# Nanobody substitutions against an MqsR family toxin

The target is a type II toxin-antitoxin system MqsR family toxin from Pseudomonadota.

Target sequence: MVNEKWTPHTRLHVVKQLVLEGKVRTTGSALRYALAAGYREPVLQQMCDAILRLQPGDFYKSMTTLADHTIWQDVWHGHDGCMALYIKLTVIDDLLIVSYKEL

Starting nanobody (VHH), numbered sequentially along the chain: EVQLVESGGGLVRAGGSLRLSCAASLRFRFNSHTTVGWFRQDPGKEREFVAAISGSDGSTSYPDSVKGRFTISKDNARNAVYLQMNNLKPEDTAVYYCAVGASLTRDSRSYAYWGQGTQVTVSS

Structure prediction before any mutation:
């Protein structure tokens, strides 16, 4: 059973600083979605642009993983132009883009 | 959090030159994963893109209005980015801001942190 909460586990300014420090990785599934949606090199930086555009009001909810209830994932509703985005992030040391897809 | 400070603004006659500097706080170093941009703004208007430099490969971008007159550069040793402005015109008068983002973009909304700005005034 996962836990849920309606406040970010990692504050947005920390997320954005990790992006600016280059401490960001993405899952294969998030990367494949971005490529299918038409992102081209540099793909990760374009995904990061969407993260840097996030505002506090874009937060949706946070939840733990099934495997480890100490690991929280924050869900944000962002945008890339007219495309609304579901962006799931976790921070252990680096920022991991867990999911990146159209809402 | 990242703090940026611009300097080097002032009053100059048309045809003159200024060099603006952007320094980051001690807690942040400009690196190969950051893009630094310069924007300018007249009161009551949206910020206008002026220049950007990518940390990854040093690529630059300029709008036609400043291309050939303005040059952006990076000094890793000083943790600073510069905007050299030559052949200044009265229409270059504005508050100039530096900002950091992740990619070479002209869209001000994609830049996460901004300086407080430095005034540039070009008299005829």
């Amino acid at each position: 059973m996962v836990n849920e909460k309606w406040t970010p586990h990692t504050r947005l300014h920390v997320v954005k600083q990790l992006v600016l420090e280059g401490k960001v990785r993405t899952t294969g599934s998030a990367l494949r979605y971005a490529l299918a949606a038409g992102y081209r090199e540099p793909v990760l930086q374009q995904m990061c642009d969407a993260i840097l555009r996030l505002q506090p009001g874009d937060f949706y909810k946070s939840m733990t993983t099934l495997a480890d209830h100490t690991i929280w994932q924050d869900v944000w509703h962002g945008h890339d132009g007219c495309m609304a985005l579901y962006i799931k992030l976790t921070v252990i040391d680096d920022l991991l883009i867990v999911s990146y897809k159209e809402l | 959090e990242v703090q940026l400070v611009e300097s080097g603004g002032g009053l100059v006659r048309a045809g003159g030159s200024l060099r603006l500097s952007c320094a980051a706080s001690l807690r942040f170093r400009f690196n190969s994963h950051t893009t630094v941009g310069w924007f300018r703004q007249d009161p009551g208007k949206e910020r206008e893109f002026v220049a950007a430099i990518s940390g990854s490969d040093g690529s630059t971008s300029y709008p036609d209005s400043v291309k050939g007159r303005f040059t952006i550069s990076k000094d890793n040793a000083r943790n600073a980015v510069y905007l050299q402005m030559n052949n200044l015109k009265p229409e270059d008068t504005a508050v100039y801001y530096c900002a950091v983002g992740a990619s070479l973009t002209r869209d001000s909304r994609s830049y996460a942190y901004w300086g407080q700005g430095t005034q540039v005034t070009v008299s005829s």

All structures and binding changes described here are a computational model's predictions, not experimental observations.

## Ser103→Gln

By the model's reckoning, the Ser103→Gln variant is a weaker binder than the starting design, which remains the baseline. The substitution lengthens a polar side chain in CDR3. Neither design docks convincingly, so there are no dependable contacts to explain the loss.

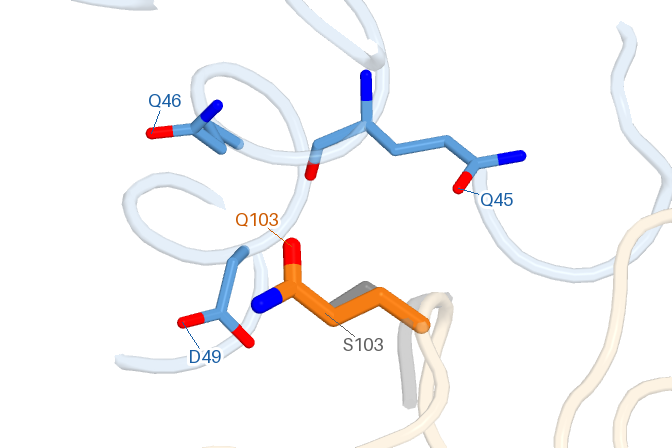
Ser103→Gln, with the old side chain in gray, the new one in orange and target Gln45, Gln46 and Asp49 in blue. Each close-up shows one of several predicted models, with close polar atoms joined by dashes; only those that persist from model to model count as bonds in the text.

## Asn31→Ile

Binding after Asn31→Ile is predicted to be weaker. A polar amide in CDR1 becomes a branched hydrophobic group, but the binder's placement is uncertain before and after, leaving the cause unclear. The baseline keeps Asn31.

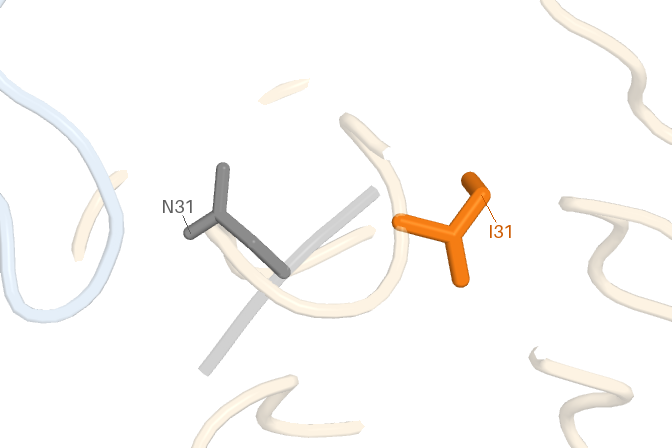
Asn31→Ile, with the old binder laid onto the new pose and no target residue near enough to draw.

## Tyr113→Asn

Put simply, Tyr113→Asn is expected to make this binder stick to the target far more tightly. The nanobody now has a defined pose, in which CDR3 Asn113 just grazes target Gln17 and Leu20.

Such light contacts hardly account for so large a gain. One possibility is that the bulky tyrosine ring obstructs docking or holds CDR3 in an unsuitable shape, which the smaller amide relieves. This variant becomes the baseline.

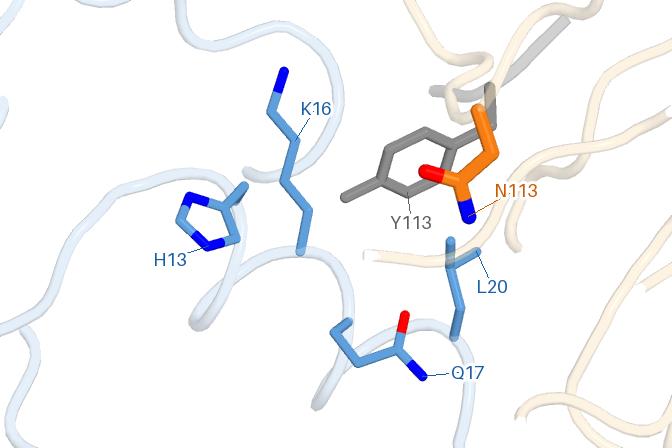
Tyr113→Asn beside target His13, Lys16, Gln17 and Leu20.

## Gly101→Ala

The model rates the Gly101→Ala variant a far weaker binder than the baseline. In CDR3, Gly101 brushes target Leu20 and Leu52, whereas alanine brushes target Asp49 and Leu52. The backbones of binder Ala102 and Ser103 gain hydrogen bonds to target Asp49. However, binder Ser110 loses its hydrogen bond to that residue's backbone, and binder Thr34 no longer rests against target Leu20.

The added methyl group seems to shift how the loop sits, and the new bonds apparently fail to compensate. Gly101 stays.

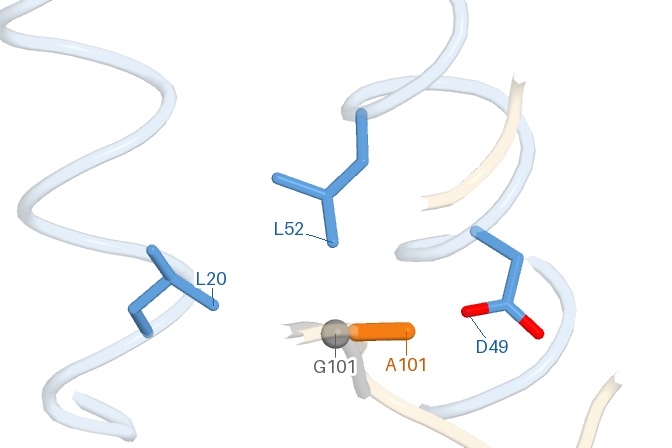
Gly101→Ala with target Leu20, Asp49 and Leu52.

## Ser110→Gln

Computed binding after Ser110→Gln is much weaker. In the baseline, this CDR3 serine lies against target Asp49 and hydrogen-bonds to its backbone. With glutamine, no reliable pose emerges. Glutamine can also donate a hydrogen bond, but it is probably too long for a spot that a short hydroxyl already reaches. The baseline keeps serine.

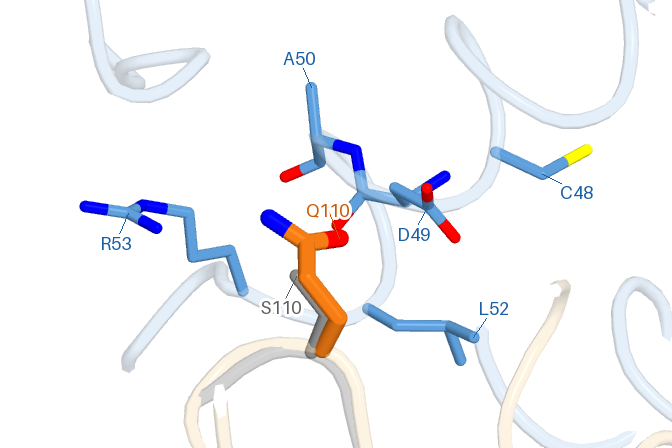
Ser110→Gln laid onto the earlier design's pose, with target Cys48, Asp49, Leu52 and Arg53.

## Ser32→Gly/Thr34→Ser

In short, Ser32→Gly/Thr34→Ser is predicted to tighten the binder's hold on the target. Both positions are in CDR1. Residue 32 makes no consistent target contact as either serine or glycine. Thr34 packs against target Leu20, while Ser34, a methyl group smaller, only skims it.

Reduced contact does not itself explain the gain. Smaller residues may let CDR1 settle more easily, though neither substitution can be credited alone. Both join Tyr113→Asn in the baseline.

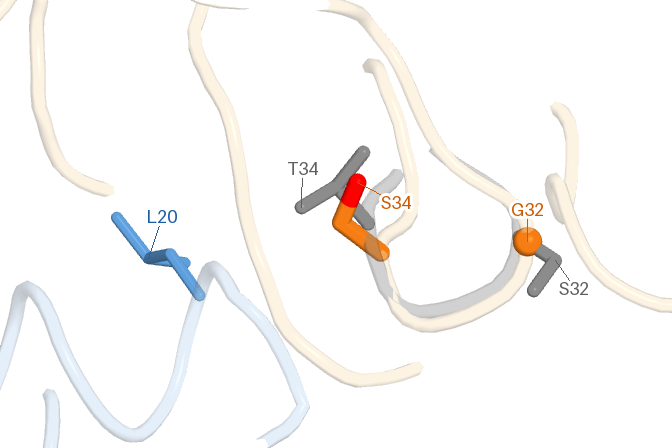
Ser32→Gly/Thr34→Ser with target Leu20.

## Asn31→Ser/Gly32→Ser

As modelled, the Asn31→Ser/Gly32→Ser variant is about as good a binder as the baseline. Binder Asn31 lightly touches target Leu20 and Glu21, and serine keeps only the touch on Leu20. Binder residue 32 still has no regular partner.

This edge of the interface appears to tolerate small polar residues, although opposing effects could be cancelling. Neither substitution is carried forward.

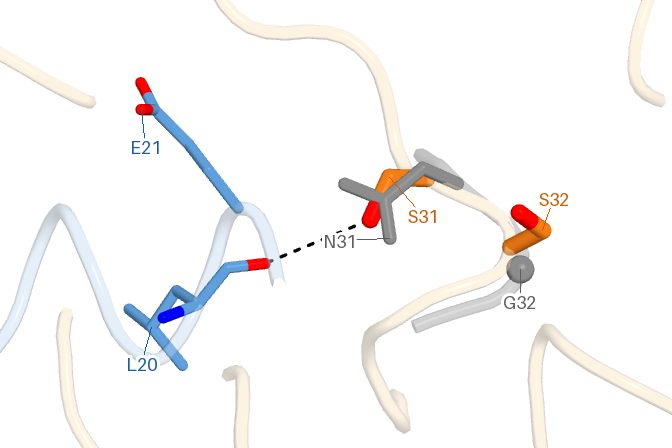
Asn31→Ser/Gly32→Ser with target Leu20 and Glu21.

## Ser103→Leu/Ser110→Trp

Binding after Ser103→Leu/Ser110→Trp is expected to be far weaker. Both CDR3 serines hydrogen-bond to target Asp49 in the baseline, with Ser110 reaching its backbone. The variant cannot be placed with confidence.

Leucine and tryptophan remove both hydroxyls and bring hydrophobic bulk next to a charged carboxylate. That is a plausible cause, but the share of each substitution is unknown. Both serines stay.

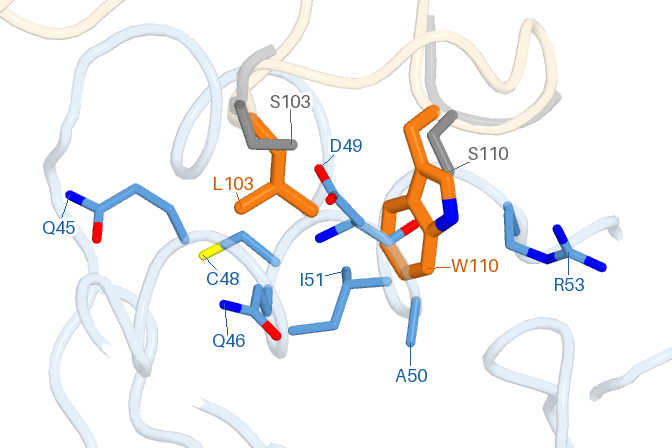
Ser103→Leu/Ser110→Trp laid onto the earlier design's pose, with target residues including Gln45, Cys48, Asp49 and Arg53.

## Ser110→Asn

Put simply, Ser110→Asn makes the binder stick less tightly in the model. Asparagine still sits against target Asp49 and forms a hydrogen bond to target Arg53, but the serine's bond to the target backbone is gone.

A bond to a flexible arginine side chain may be worth less than one to the more rigid backbone. The loss is milder than with the longer glutamine, which suggests that space is limited here. The baseline is unchanged.

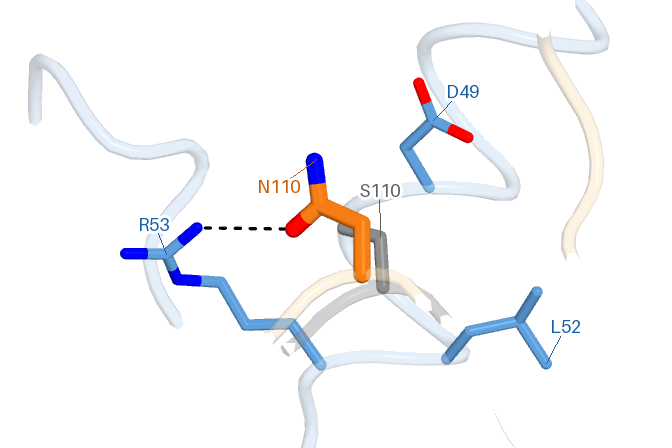
Ser110→Asn beside target Asp49, Leu52 and Arg53.

## Asp107→Glu/Arg109→Ile

By the model's reckoning, the Asp107→Glu/Arg109→Ile variant is a much weaker binder than the baseline. In CDR3, Asp107 forms a salt bridge with target Arg53, and binder Arg109 lies against that same arginine despite their shared positive charge. After the substitutions, docking is uncertain.

Glutamate keeps the negative charge, but its extra length may misalign the bridge. Isoleucine removes the repulsion, but may also give up useful packing. Either could be responsible, and neither is kept.

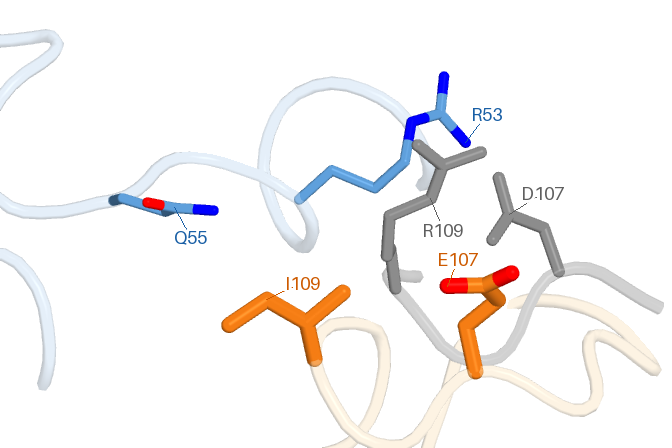
Asp107→Glu/Arg109→Ile with target Arg53 and Gln55.

## Ser110→Glu

Predicted binding after Ser110→Glu is far weaker. The serine's close fit and backbone hydrogen bond at target Asp49 give way to an unresolved pose. Charged glutamate cannot donate that bond and could repel the target aspartate. Since neutral glutamine also fares very poorly, length may be reason enough. Ser110 stays.

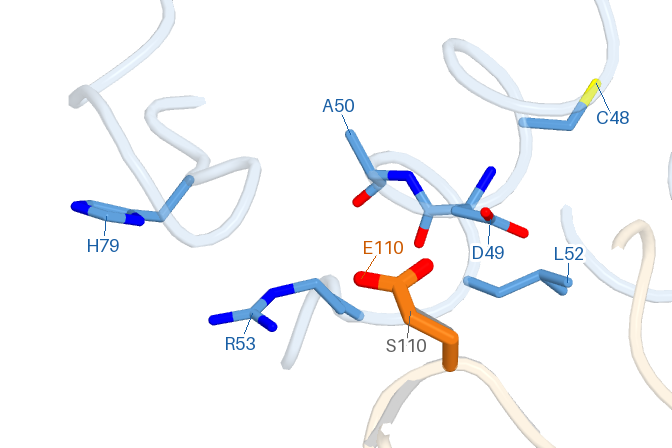
Ser110→Glu laid onto the earlier design's pose, with target residues including Asp49, Arg53 and His79.

## Asn31→Asp/Ala112→Ser

In plain terms, Asn31→Asp/Ala112→Ser is predicted to loosen the binder's grip greatly. In CDR1, residue 31 loses its faint contacts with target Leu20 and Glu21. In CDR3, residue 112 grazes target Leu20 both before and after.

These small changes do not explain the size of the drop. The new aspartate might be repelled by target Glu21, or the new hydroxyl might be poorly suited to the neighbouring leucine. The pair is not adopted.

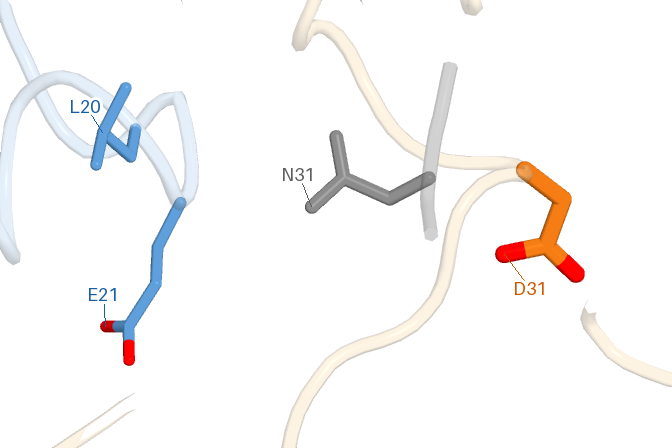
Asn31→Asp with target Leu20 and Glu21.

## Gly101→Trp/Arg109→Phe

The model judges the Gly101→Trp/Arg109→Phe variant a far weaker binder than the baseline. Beforehand, binder Gly101 just reaches target Leu20 and Leu52, and binder Arg109 leans on target Arg53. With the two aromatic residues in CDR3, there is no trustworthy pose.

Given that even alanine is poorly tolerated at position 101, tryptophan probably does not fit, although phenylalanine may contribute as well. The baseline stands.

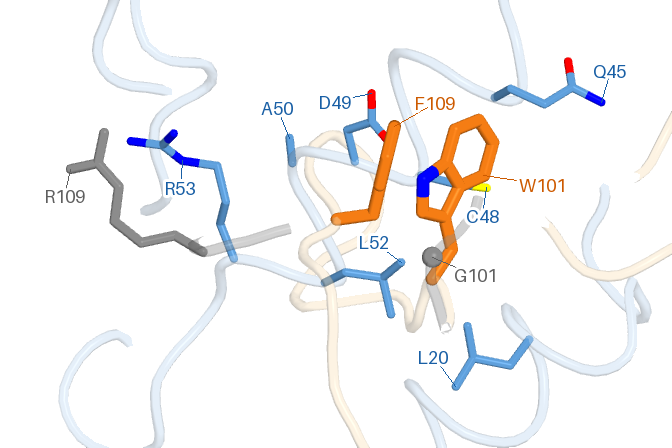
Gly101→Trp/Arg109→Phe laid onto the earlier design's pose, with target residues including Leu20, Asp49, Leu52 and Arg53.

## Asn31→Ile/Ser110→Pro

Binding after Asn31→Ile/Ser110→Pro is computed to be much weaker. In the baseline, Asn31 skims target Leu20 and Glu21 while Ser110 bonds to the backbone of target Asp49. The variant has no well-defined placement.

Proline lacks the hydroxyl and restricts the loop's backbone. Isoleucine may share the blame, as it also weakens predicted binding in the starting design. Neither is retained.

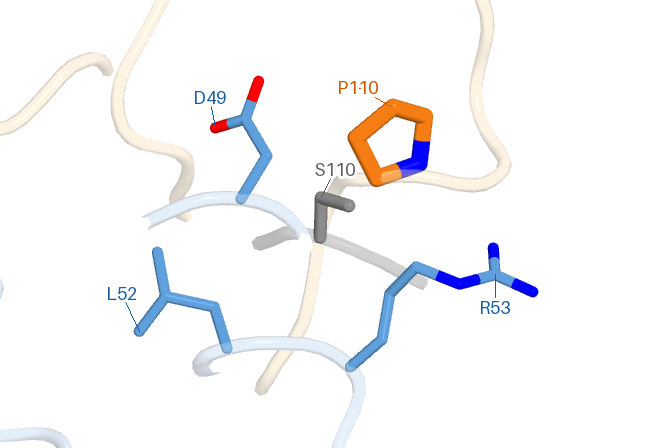
Ser110→Pro with target Asp49, Leu52 and Arg53.

## Asp107→Ser/Arg109→Ser

Put simply, Asp107→Ser/Arg109→Ser is expected to make the binder stick far less tightly. Short, neutral serines replace the CDR3 residues that supply a salt bridge and packing at target Arg53, and the complex can no longer be modelled reliably. Relief from like-charge repulsion apparently does not make up for those losses. Both original residues stay.

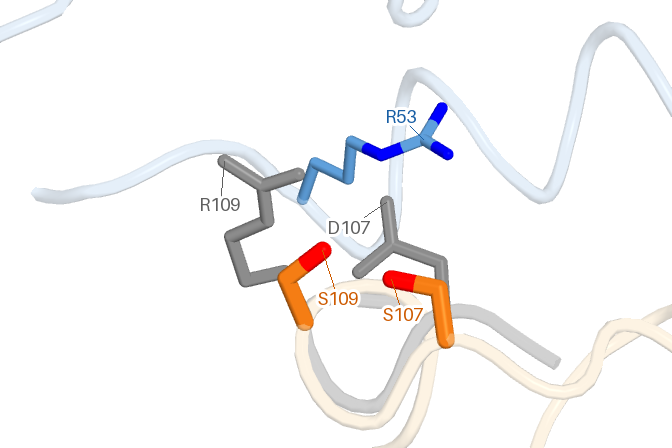
Asp107→Ser/Arg109→Ser with target Arg53.

## Ala102→Lys

According to the model, the Ala102→Lys variant is a far weaker binder than the baseline. The CDR3 alanine nestles against target Cys48, whereas the lysine variant finds no convincing pose. A long, charged side chain probably cannot fit where a methyl group meets the target helix. Ala102 is kept.

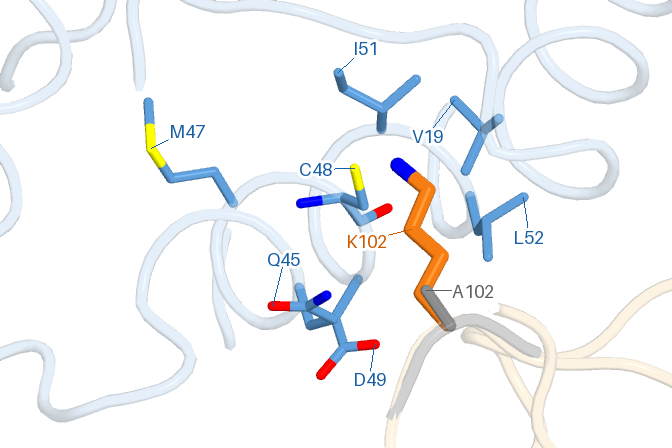
Ala102→Lys laid onto the earlier design's pose, with target residues including Val19, Cys48 and Leu52.

## Final design and what the target wants

The best design carries Ser32→Gly/Thr34→Ser/Tyr113→Asn. It is predicted to bind far better than the starting nanobody, with a confidently modelled interface.

Final sequence: EVQLVESGGGLVRAGGSLRLSCAASLRFRFNGHSTVGWFRQDPGKEREFVAAISGSDGSTSYPDSVKGRFTISKDNARNAVYLQMNNLKPEDTAVYYCAVGASLTRDSRSYANWGQGTQVTVSS

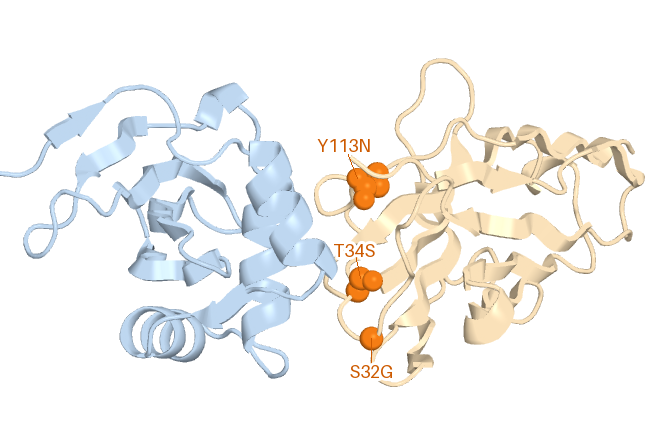
The whole final complex, with the target in pale blue, the binder in pale orange and side chains that differ from the start as orange spheres.

The predictions favor a binder whose CDR3 fits closely against a mostly helical site on the target. On the nonpolar side, binder Val100 meets target Leu20 and the small binder Ala102 meets target Cys48, while CDR1 His33 rests on target loop residue Gly22.

Around target Asp49, they favor short hydroxyl side chains on the binder: Ser103 for a hydrogen bond, Thr105 for packing and Ser110 for a bond to the target backbone. At target Arg53, they favor keeping binder Asp107 for its salt bridge together with Arg109 for its packing, although no variant separates their contributions.

The modelled gains come from smaller residues at the binder's margins, namely Asn113 and the Gly32/Ser34 pair. The predictions argue against adding bulk at binder positions 101, 102 or 110, against replacing the Asp107/Arg109 pair, and against trading the Ser110 hydrogen bond for new ones nearby.